# Designing a minibinder against adenosylmethionine decarboxylase

The target, adenosylmethionine decarboxylase from Bacteroidales: MKHRFKGSHILAEFYGISNTNDDKDSLKLCLENCCEQARLTLMKFDHVVFPNGGYTAFALLAESHISIHTYPEYRSIFLDVFTCGDADTMKIIDLLSDYYQPEEKQIKVIERGNDNLNMQ

The starting design, an 80-residue minibinder: GHGGGDDAENARRRAARARIRDELRALIPDLPRDFRHVAFANAVFLEARLSDGDDDHLEPVVRVLRNNLDWLQEIARQNQ

This is the structural model for those sequences.
């Protein structure tokens, strides 16, 4: 028996970022496109800019999320994306890579909610 | 008006965000390296939202961050 709330959580580190692009409207448009192409619904977007010019962005999907945290002083961006079910989580990472244009990426895929109910 | 009840509820919600932030930060030394950034980013986001009003109805986001905290606590337990 399969647990109905399986999902993939991708941790990504983007390095060599020339511009972390703190324009809220541009980032929201990018995330809307990511969700459309991955057949997901963007429910809420929030974006917090810090005094050093870095930001954290959070996109709420249905029981899923995308988060982005920038380190402009290290020319890097750390991302995490969790999607339930069969959503194409890596597509979101690919689209964000096109948006940020990193020189180097490190990616780790983790399965969440992988509990099988071994008993009836 | 219902300022008194709304003020108390908002204070409770802000306190809950602060507790989640604190728990996320406390967990970081116990996490494997790759997971530390998730805890850190979630805590930074909550810190930024501690003083905000609840105009945008942050509760669904806080629920997701609570779920992330629970998941990271299990990861940390396994890493011992």
């Amino acid at each position: 028996m399969k647990h109905r709330f399986k999902g993939s959580h991708i941790l990504a580190e983007f390095y060599g970022i020339s511009n972390t692009n703190d324009d809220k409207d541009s980032l929201k448009l990018c995330l809307e496109n990511c969700c459309e192409q991955a057949r997901l619904t963007l429910m809420k977007f929030d974006h917090v800019v810090f005094p050093n010019g870095g930001y954290t962005a959070f996109a709420l999907l249905a029981e899923s999320h995308i988060s982005i945290h920038t380190y402009p002083e290290y020319r890097s961006i750390f991302l995490d994306v969790f999607t339930c079910g069969d959503a194409d989580t890596m597509k979101i990472i690919d689209l964000l890579s096109d948006y940020y244009q990193p020189e180097e990426k490190q990616i780790k895929v983790i399965e969440r909610g992988n509990d099988n109910l071994n008993m009836q | 008006g219902h300022g008194g009840g709304d003020d108390a509820e908002n204070a409770r919600r802000r306190a809950a965000r602060a507790r989640i932030r604190d728990e996320l930060r406390a967990l970081i030394p116990d996490l494997p390296r790759d997971f530390r950034h998730v805890a850190f980013a979630n805590a930074v986001f909550l810190e930024a939202r501690l003083s905000d009003g609840d105009d945008d109805h942050l509760e669904p986001v806080v629920r997701v961050l609570r779920n992330n905290l629970d998941w990271l606590q299990e990861i940390a337990r396994q890493n011992q």

The site consists mainly of strands. The binder's second helix lies across target Val48, Phe50, Phe58, His69, Phe78 and Asp80, with salt bridges to target Asp46 and Lys108. Its third helix reaches target His9, Phe58, His65, Ile110 and Arg112. All structures and binding effects described here come from computational prediction, not from experiment. Edits always refer to binder residues, and each variant is built on and compared with the best design so far.

## 1. His57Phe/Pro60Gln

Predicted affinity increases, making this the best design so far. In the binder's loop, His57 only grazes target Lys44, whereas Phe57 packs against target Lys44, Phe45, Asp46 and Leu60. Gln60, in the third helix, settles against target Leu60, and binder Asn68 gains a hydrogen bond to target His65. Better ring packing or the removal of a helix-constraining proline could each be responsible.

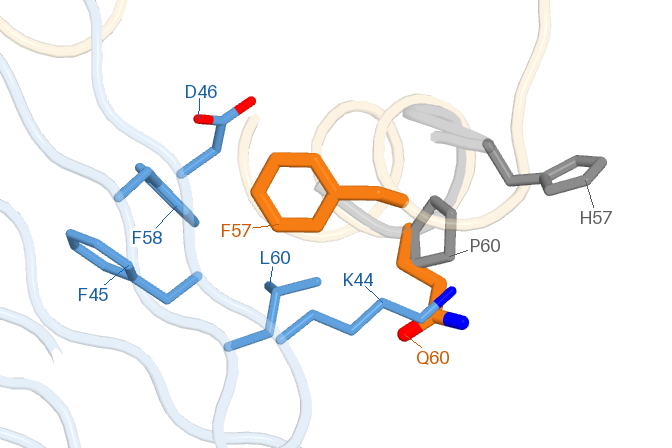
His57Phe/Pro60Gln near target Lys44, Asp46 and Leu60, with old side chains gray, new ones orange and target residues blue. Dashes in these pictures mark polar contacts in a single prediction; some don't hold up in repeat predictions, and the text doesn't count them.

## 2. Val61Thr/Asn68Leu

Predicted affinity decreases sharply, and the binder has no reliable placement. In the third helix, Val61 had packed against target Phe58 and Leu60, while Asn68 hydrogen-bonded to target His65 and Arg112. Leucine's side chain cannot make those bonds, a plausible cause, although the edits are not separated here.

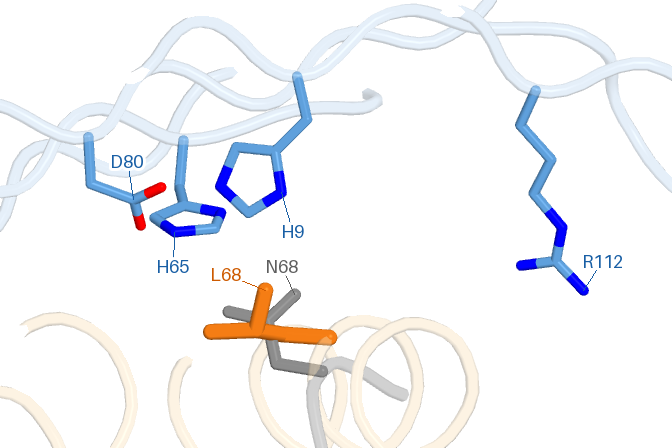
Asn68Leu with target His9, His65, Asp80 and Arg112.

## 3. Ala41Ser

This edit is predicted to be neutral and is not kept. Both alanine and serine pack against target His69 from the second helix, suggesting that a small side chain fits with or without a hydroxyl.

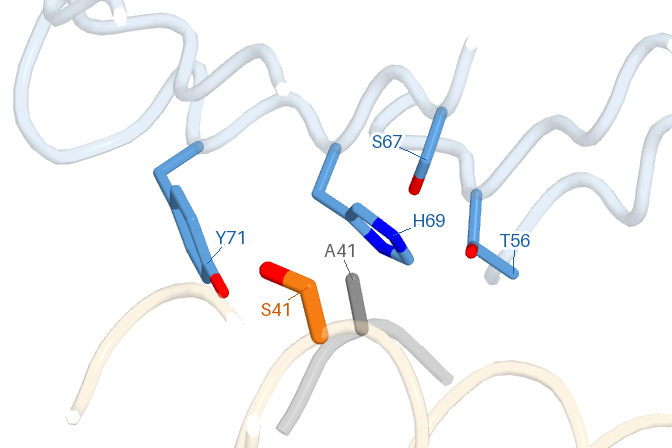
Ala41Ser with target Thr56, Ser67, His69 and Tyr71.

## 4. Gly3Asn

Predicted affinity is essentially unchanged, and Gly3 stays. Neither residue makes a lasting target contact from this loop near the binder's N-terminus.

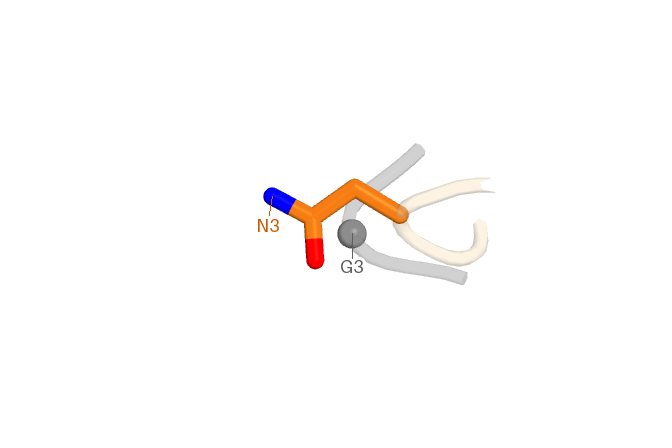
Gly3Asn, with no target residue close enough to draw.

## 5. Phe45Lys

The edit is predicted to be strongly deleterious, leaving no dependable model of the complex. From the second helix, Phe45 had covered target Val48, Thr56 and Phe58. A flexible, charged lysine is probably a poor substitute for a broad ring on this largely nonpolar patch.

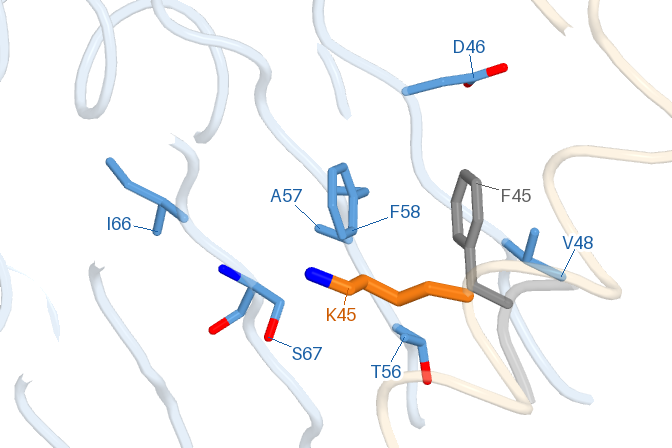
Phe45Lys, laid onto the earlier design's pose, with target Asp46, Val48, Thr56 and Phe58.

## 6. Arg17Ile/Ala48Ser

This pair is predicted to be beneficial and becomes the best design so far. Position 17, in the first helix, makes no stable target contact with either residue. In the second helix, Ala48 packed against target Val48, whereas Ser48 hydrogen-bonds to target Asp46. The binder shifts, bringing its Val38 onto target Leu11 and its Phe40 onto target Phe50, while its Ala41 leaves target His69. The new bond is a plausible explanation, but Ile17 may contribute indirectly.

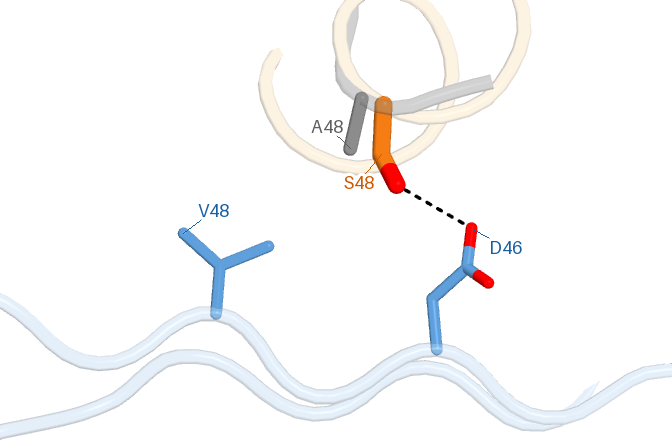
Ala48Ser with target Asp46 and Val48, the old binder laid onto the new pose.

## 7. Phe45Arg/Arg49Val

A large decrease in predicted affinity follows. Arg45 still reaches target Phe58 but lacks the phenylalanine's packing on target Asp46. Val49, one helical turn along, cannot replace Arg49's salt bridge to that aspartate, and binder Ser48 loses its bond to it too. Either edit could account for the loss.

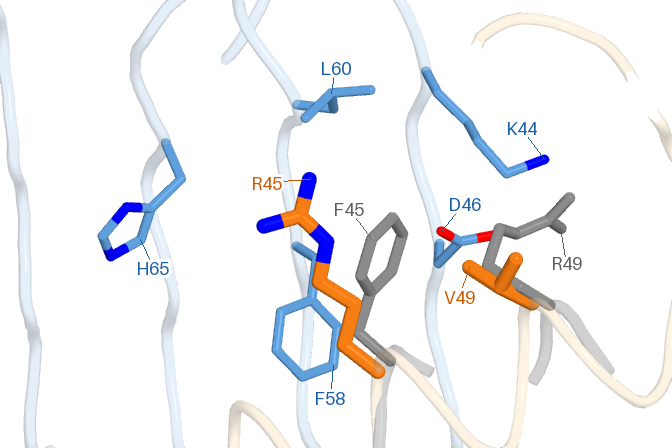
Phe45Arg/Arg49Val with target Lys44, Asp46, Phe58 and Leu60.

## 8. His37Ile/Asn42Tyr

Predicted affinity decreases. In the second helix, Ile37 packs against target Phe78 as histidine did. Asn42 only brushed target Phe58, while Tyr42 packs against it and hydrogen-bonds to target His65 and Asp80. However, the binder moves, and its Phe40 loses target Phe50 and His69. The bulky tyrosine may win local contacts at the expense of the overall fit, though its effect is not isolated.

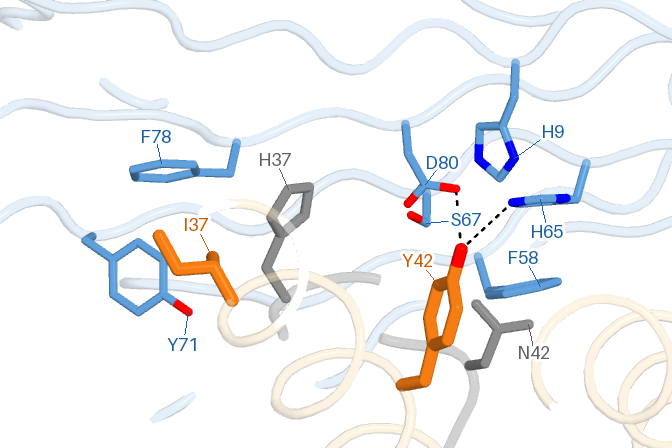
His37Ile/Asn42Tyr with target Phe58, His65, Phe78 and Asp80.

## 9. Val38Pro/Asn68Arg

The combination is predicted to be highly deleterious, and no convincing binding mode emerges. Val38 had packed against target Leu11 and Asp80, and proline may distort the second helix there. Arg68 replaces a compact hydrogen-bonding partner of target His65 and Arg112 with a long cation that could repel the latter. Either change might suffice.

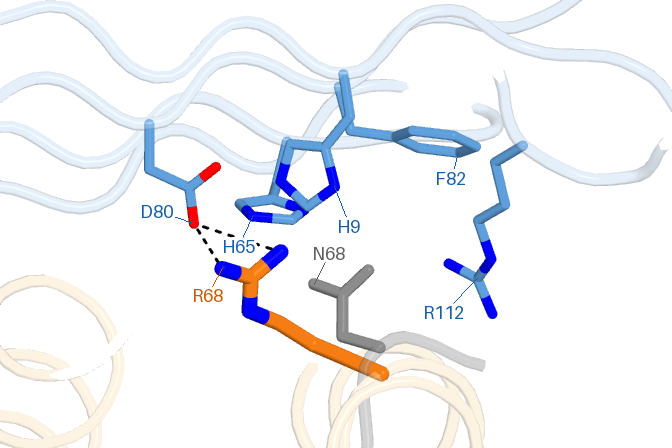
Asn68Arg with target His9, His65, Asp80 and Arg112.

## 10. Gln60Asn/Asn68Ser

Here too, predicted affinity decreases greatly. Asn60 retains the glutamine's packing against target Met43, but Ser68 scarcely reaches target His65, and both of Asn68's hydrogen bonds disappear. The contacts point to position 68, where serine may be too short, without clearing position 60.

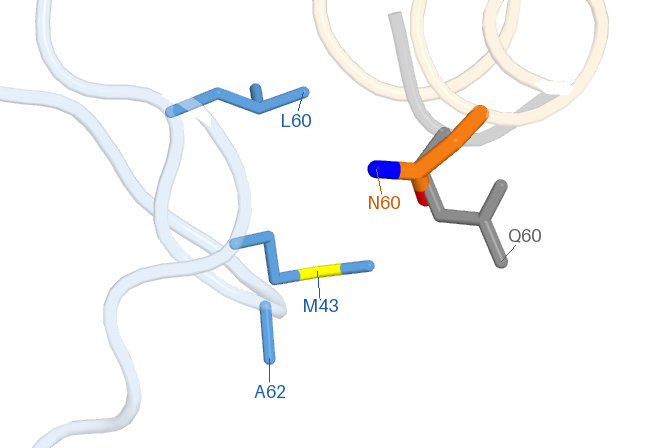
Gln60Asn with target Met43, Leu60 and Ala62.

## 11. Ile28Arg/Asn68Glu

These edits are predicted to be strongly deleterious. Position 28, in the first helix, has no persistent target contact before or after. Glu68 loses the bonds to target His65 and Arg112 and puts a negative charge near target Asp80. The binder shifts, gaining hydrogen bonds through its Asn42 but losing packing through its Phe40 and Val44. Lost bonds and repulsion may explain this, although Arg28 could also disturb the binder's fold.

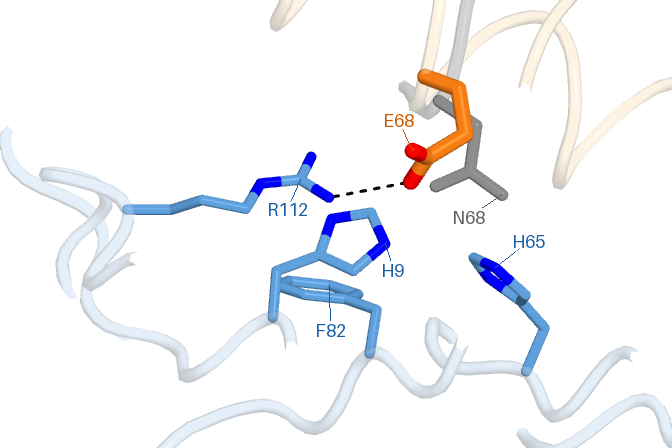
Asn68Glu with target His9, His65, Phe82 and Arg112.

## 12. Asn42Ser/Asp54Ile

Predicted affinity decreases steeply, and the binder's position becomes uncertain. Asn42 made only a glancing contact with target Phe58, whereas Asp54, in the loop, formed a salt bridge with target Lys44. Removing that charge pair is the more obvious suspect, but neither edit is tested alone.

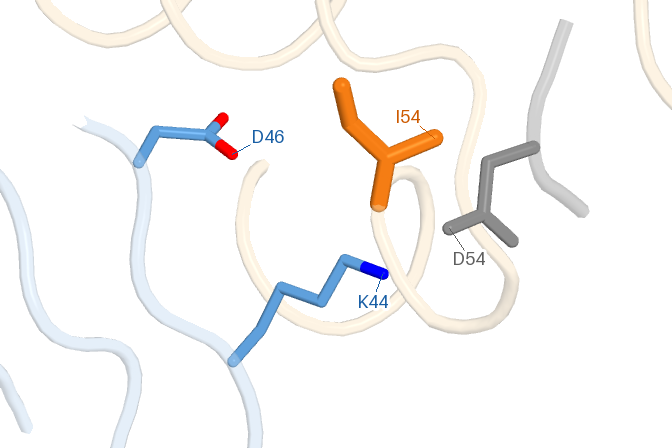
Asp54Ile, laid onto the earlier design's pose, with target Lys44 and Asp46.

## 13. Val38Asn

On its own, this edit is predicted to be severely deleterious, with no trustworthy arrangement of the two chains. Valine's packing against target Leu11 and Asp80 apparently calls for a compact nonpolar group. Asparagine is similar in size, but burying its amide would be costly without suitable hydrogen-bond partners.

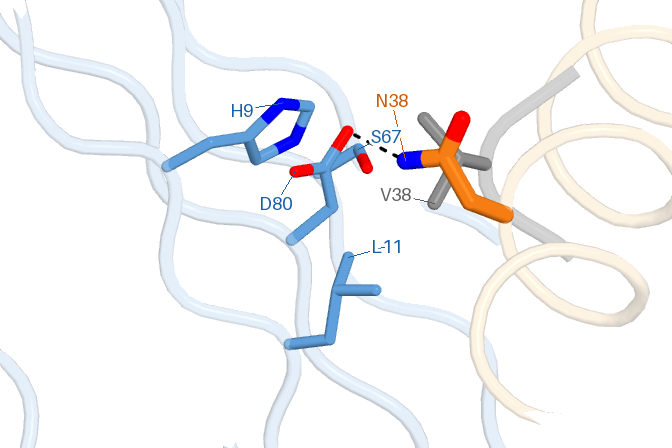
Val38Asn with target His9, Leu11, Ser67 and Asp80.

## 14. Asn67Met

The result is a large decrease in predicted affinity. In the third helix, Asn67 hydrogen-bonds through its backbone to target Arg112. Met67 packs against target Phe5 instead, and binder Val64 loses target Glu63 and Ser64. Since methionine has the same backbone groups, its side chain probably breaks the bond indirectly, by altering how the helix sits.

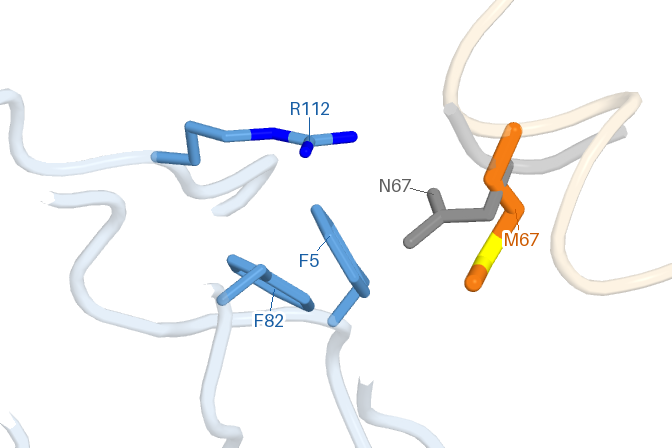
Asn67Met with target Phe5, Phe82 and Arg112.

## 15. Phe45Met

Although chemically conservative, the edit is predicted to be strongly deleterious. Met45 keeps the contact with target Phe58 but not with target Asp46. Binder Ser48 loses its hydrogen bond, and binder Phe40 leaves target Phe50. Together with the lysine and arginine variants, this suggests that the ring's flat, rigid shape matters beyond hydrophobicity.

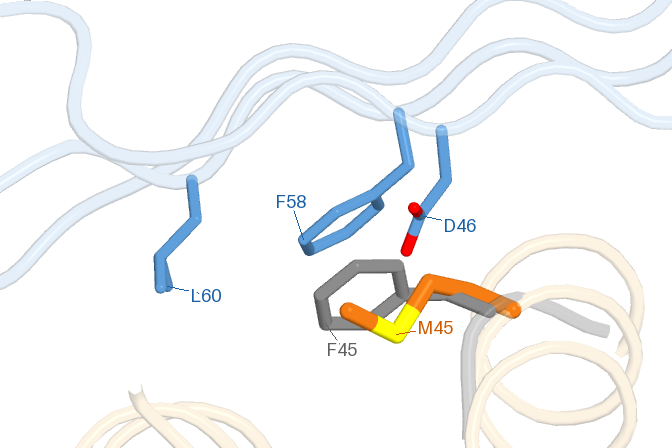
Phe45Met with target Asp46, Phe58 and Leu60.

## 16. Val61Thr

Predicted affinity increases, and this variant becomes the best design so far. Valine and threonine both only skim target Leu60, so local contacts do not explain the gain. Elsewhere, binder Asn42 packs against target Phe58, binder Phe45 reaches target Leu60, and binder Asp52 forms a salt bridge with target Lys44, while binder Arg49 loses its bridge to target Asp46. The result implicates Asn68Leu in variant 2, although that variant had a different background.

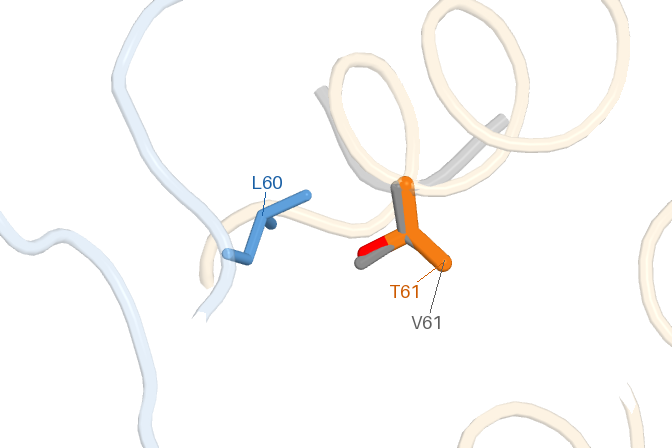
Val61Thr beside target Leu60.

## 17. Val64Arg/Asn67Thr

Predicted affinity decreases substantially, so neither edit is kept. In the third helix, Val64 packed against target Leu60, Glu63 and Ser64. Arg64 gains a hydrogen bond to the backbone of target Glu63 but loses Ser64. Thr67 gives up packing on target Phe5 and the backbone bond to target Arg112, and the binder shifts. Losing that bond echoes Asn67Met, though the arginine may share responsibility.

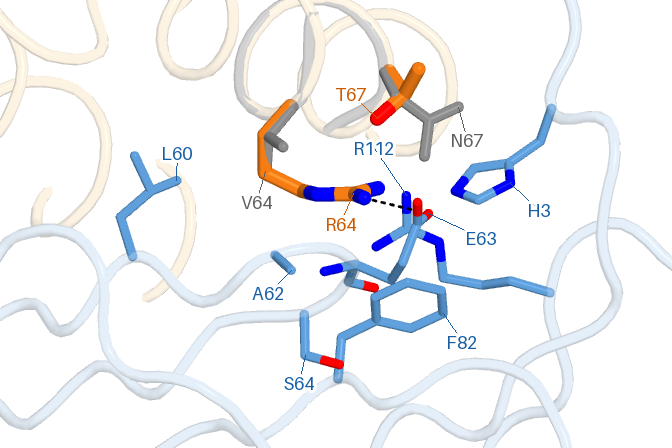
Val64Arg/Asn67Thr with target Leu60, Glu63, Ser64 and Arg112.

## What this target wants from a binder

The best design overall is variant 16: GHGGGDDAENARRRAAIARIRDELRALIPDLPRDFRHVAFANAVFLESRLSDGDDDFLEQTVRVLRNNLDWLQEIARQNQ

It carries Arg17Ile/Ala48Ser/His57Phe/Pro60Gln/Val61Thr. Its predicted affinity is far higher than that of the starting design, and its interface is modelled with confidence.

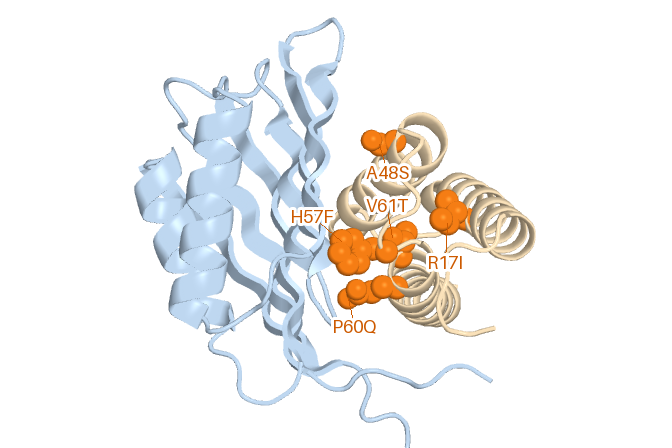
The final complex, target pale blue and binder pale orange, with side chains that differ from the start as orange spheres.

On the binder's second helix, the predictions favor an aromatic ring at 45, over target Asp46, Phe58 and Leu60, and a compact nonpolar residue at 38, against target Asp80. Single edits support both preferences. Binder Phe35, Phe40, Val44 and Trp71 extend the packing, though none was varied.

On the third helix, the predictions favor asparagine at 67, whose backbone bonds to target Arg112, and at 68, which bridges target His65 and Arg112. Every replacement at 68 accompanies a large predicted loss, though always alongside another edit. Threonine is preferred to valine at 61, for reasons that remain unclear.

Around the binder's loop, the favored arrangement has Ser48 bonding to target Asp46, Asp52 and Asp54 pairing with target Lys44, and Phe57 and Gln60 packing against target Met43. The evidence here comes from paired edits and modelled contacts.

The predictions argue against flexible or charged residues at 45, a polar amide at 38, and disruption of the hydrogen bonds to target His65 and Arg112. They also caution against larger side chains that add a local contact while loosening the binder's fit elsewhere.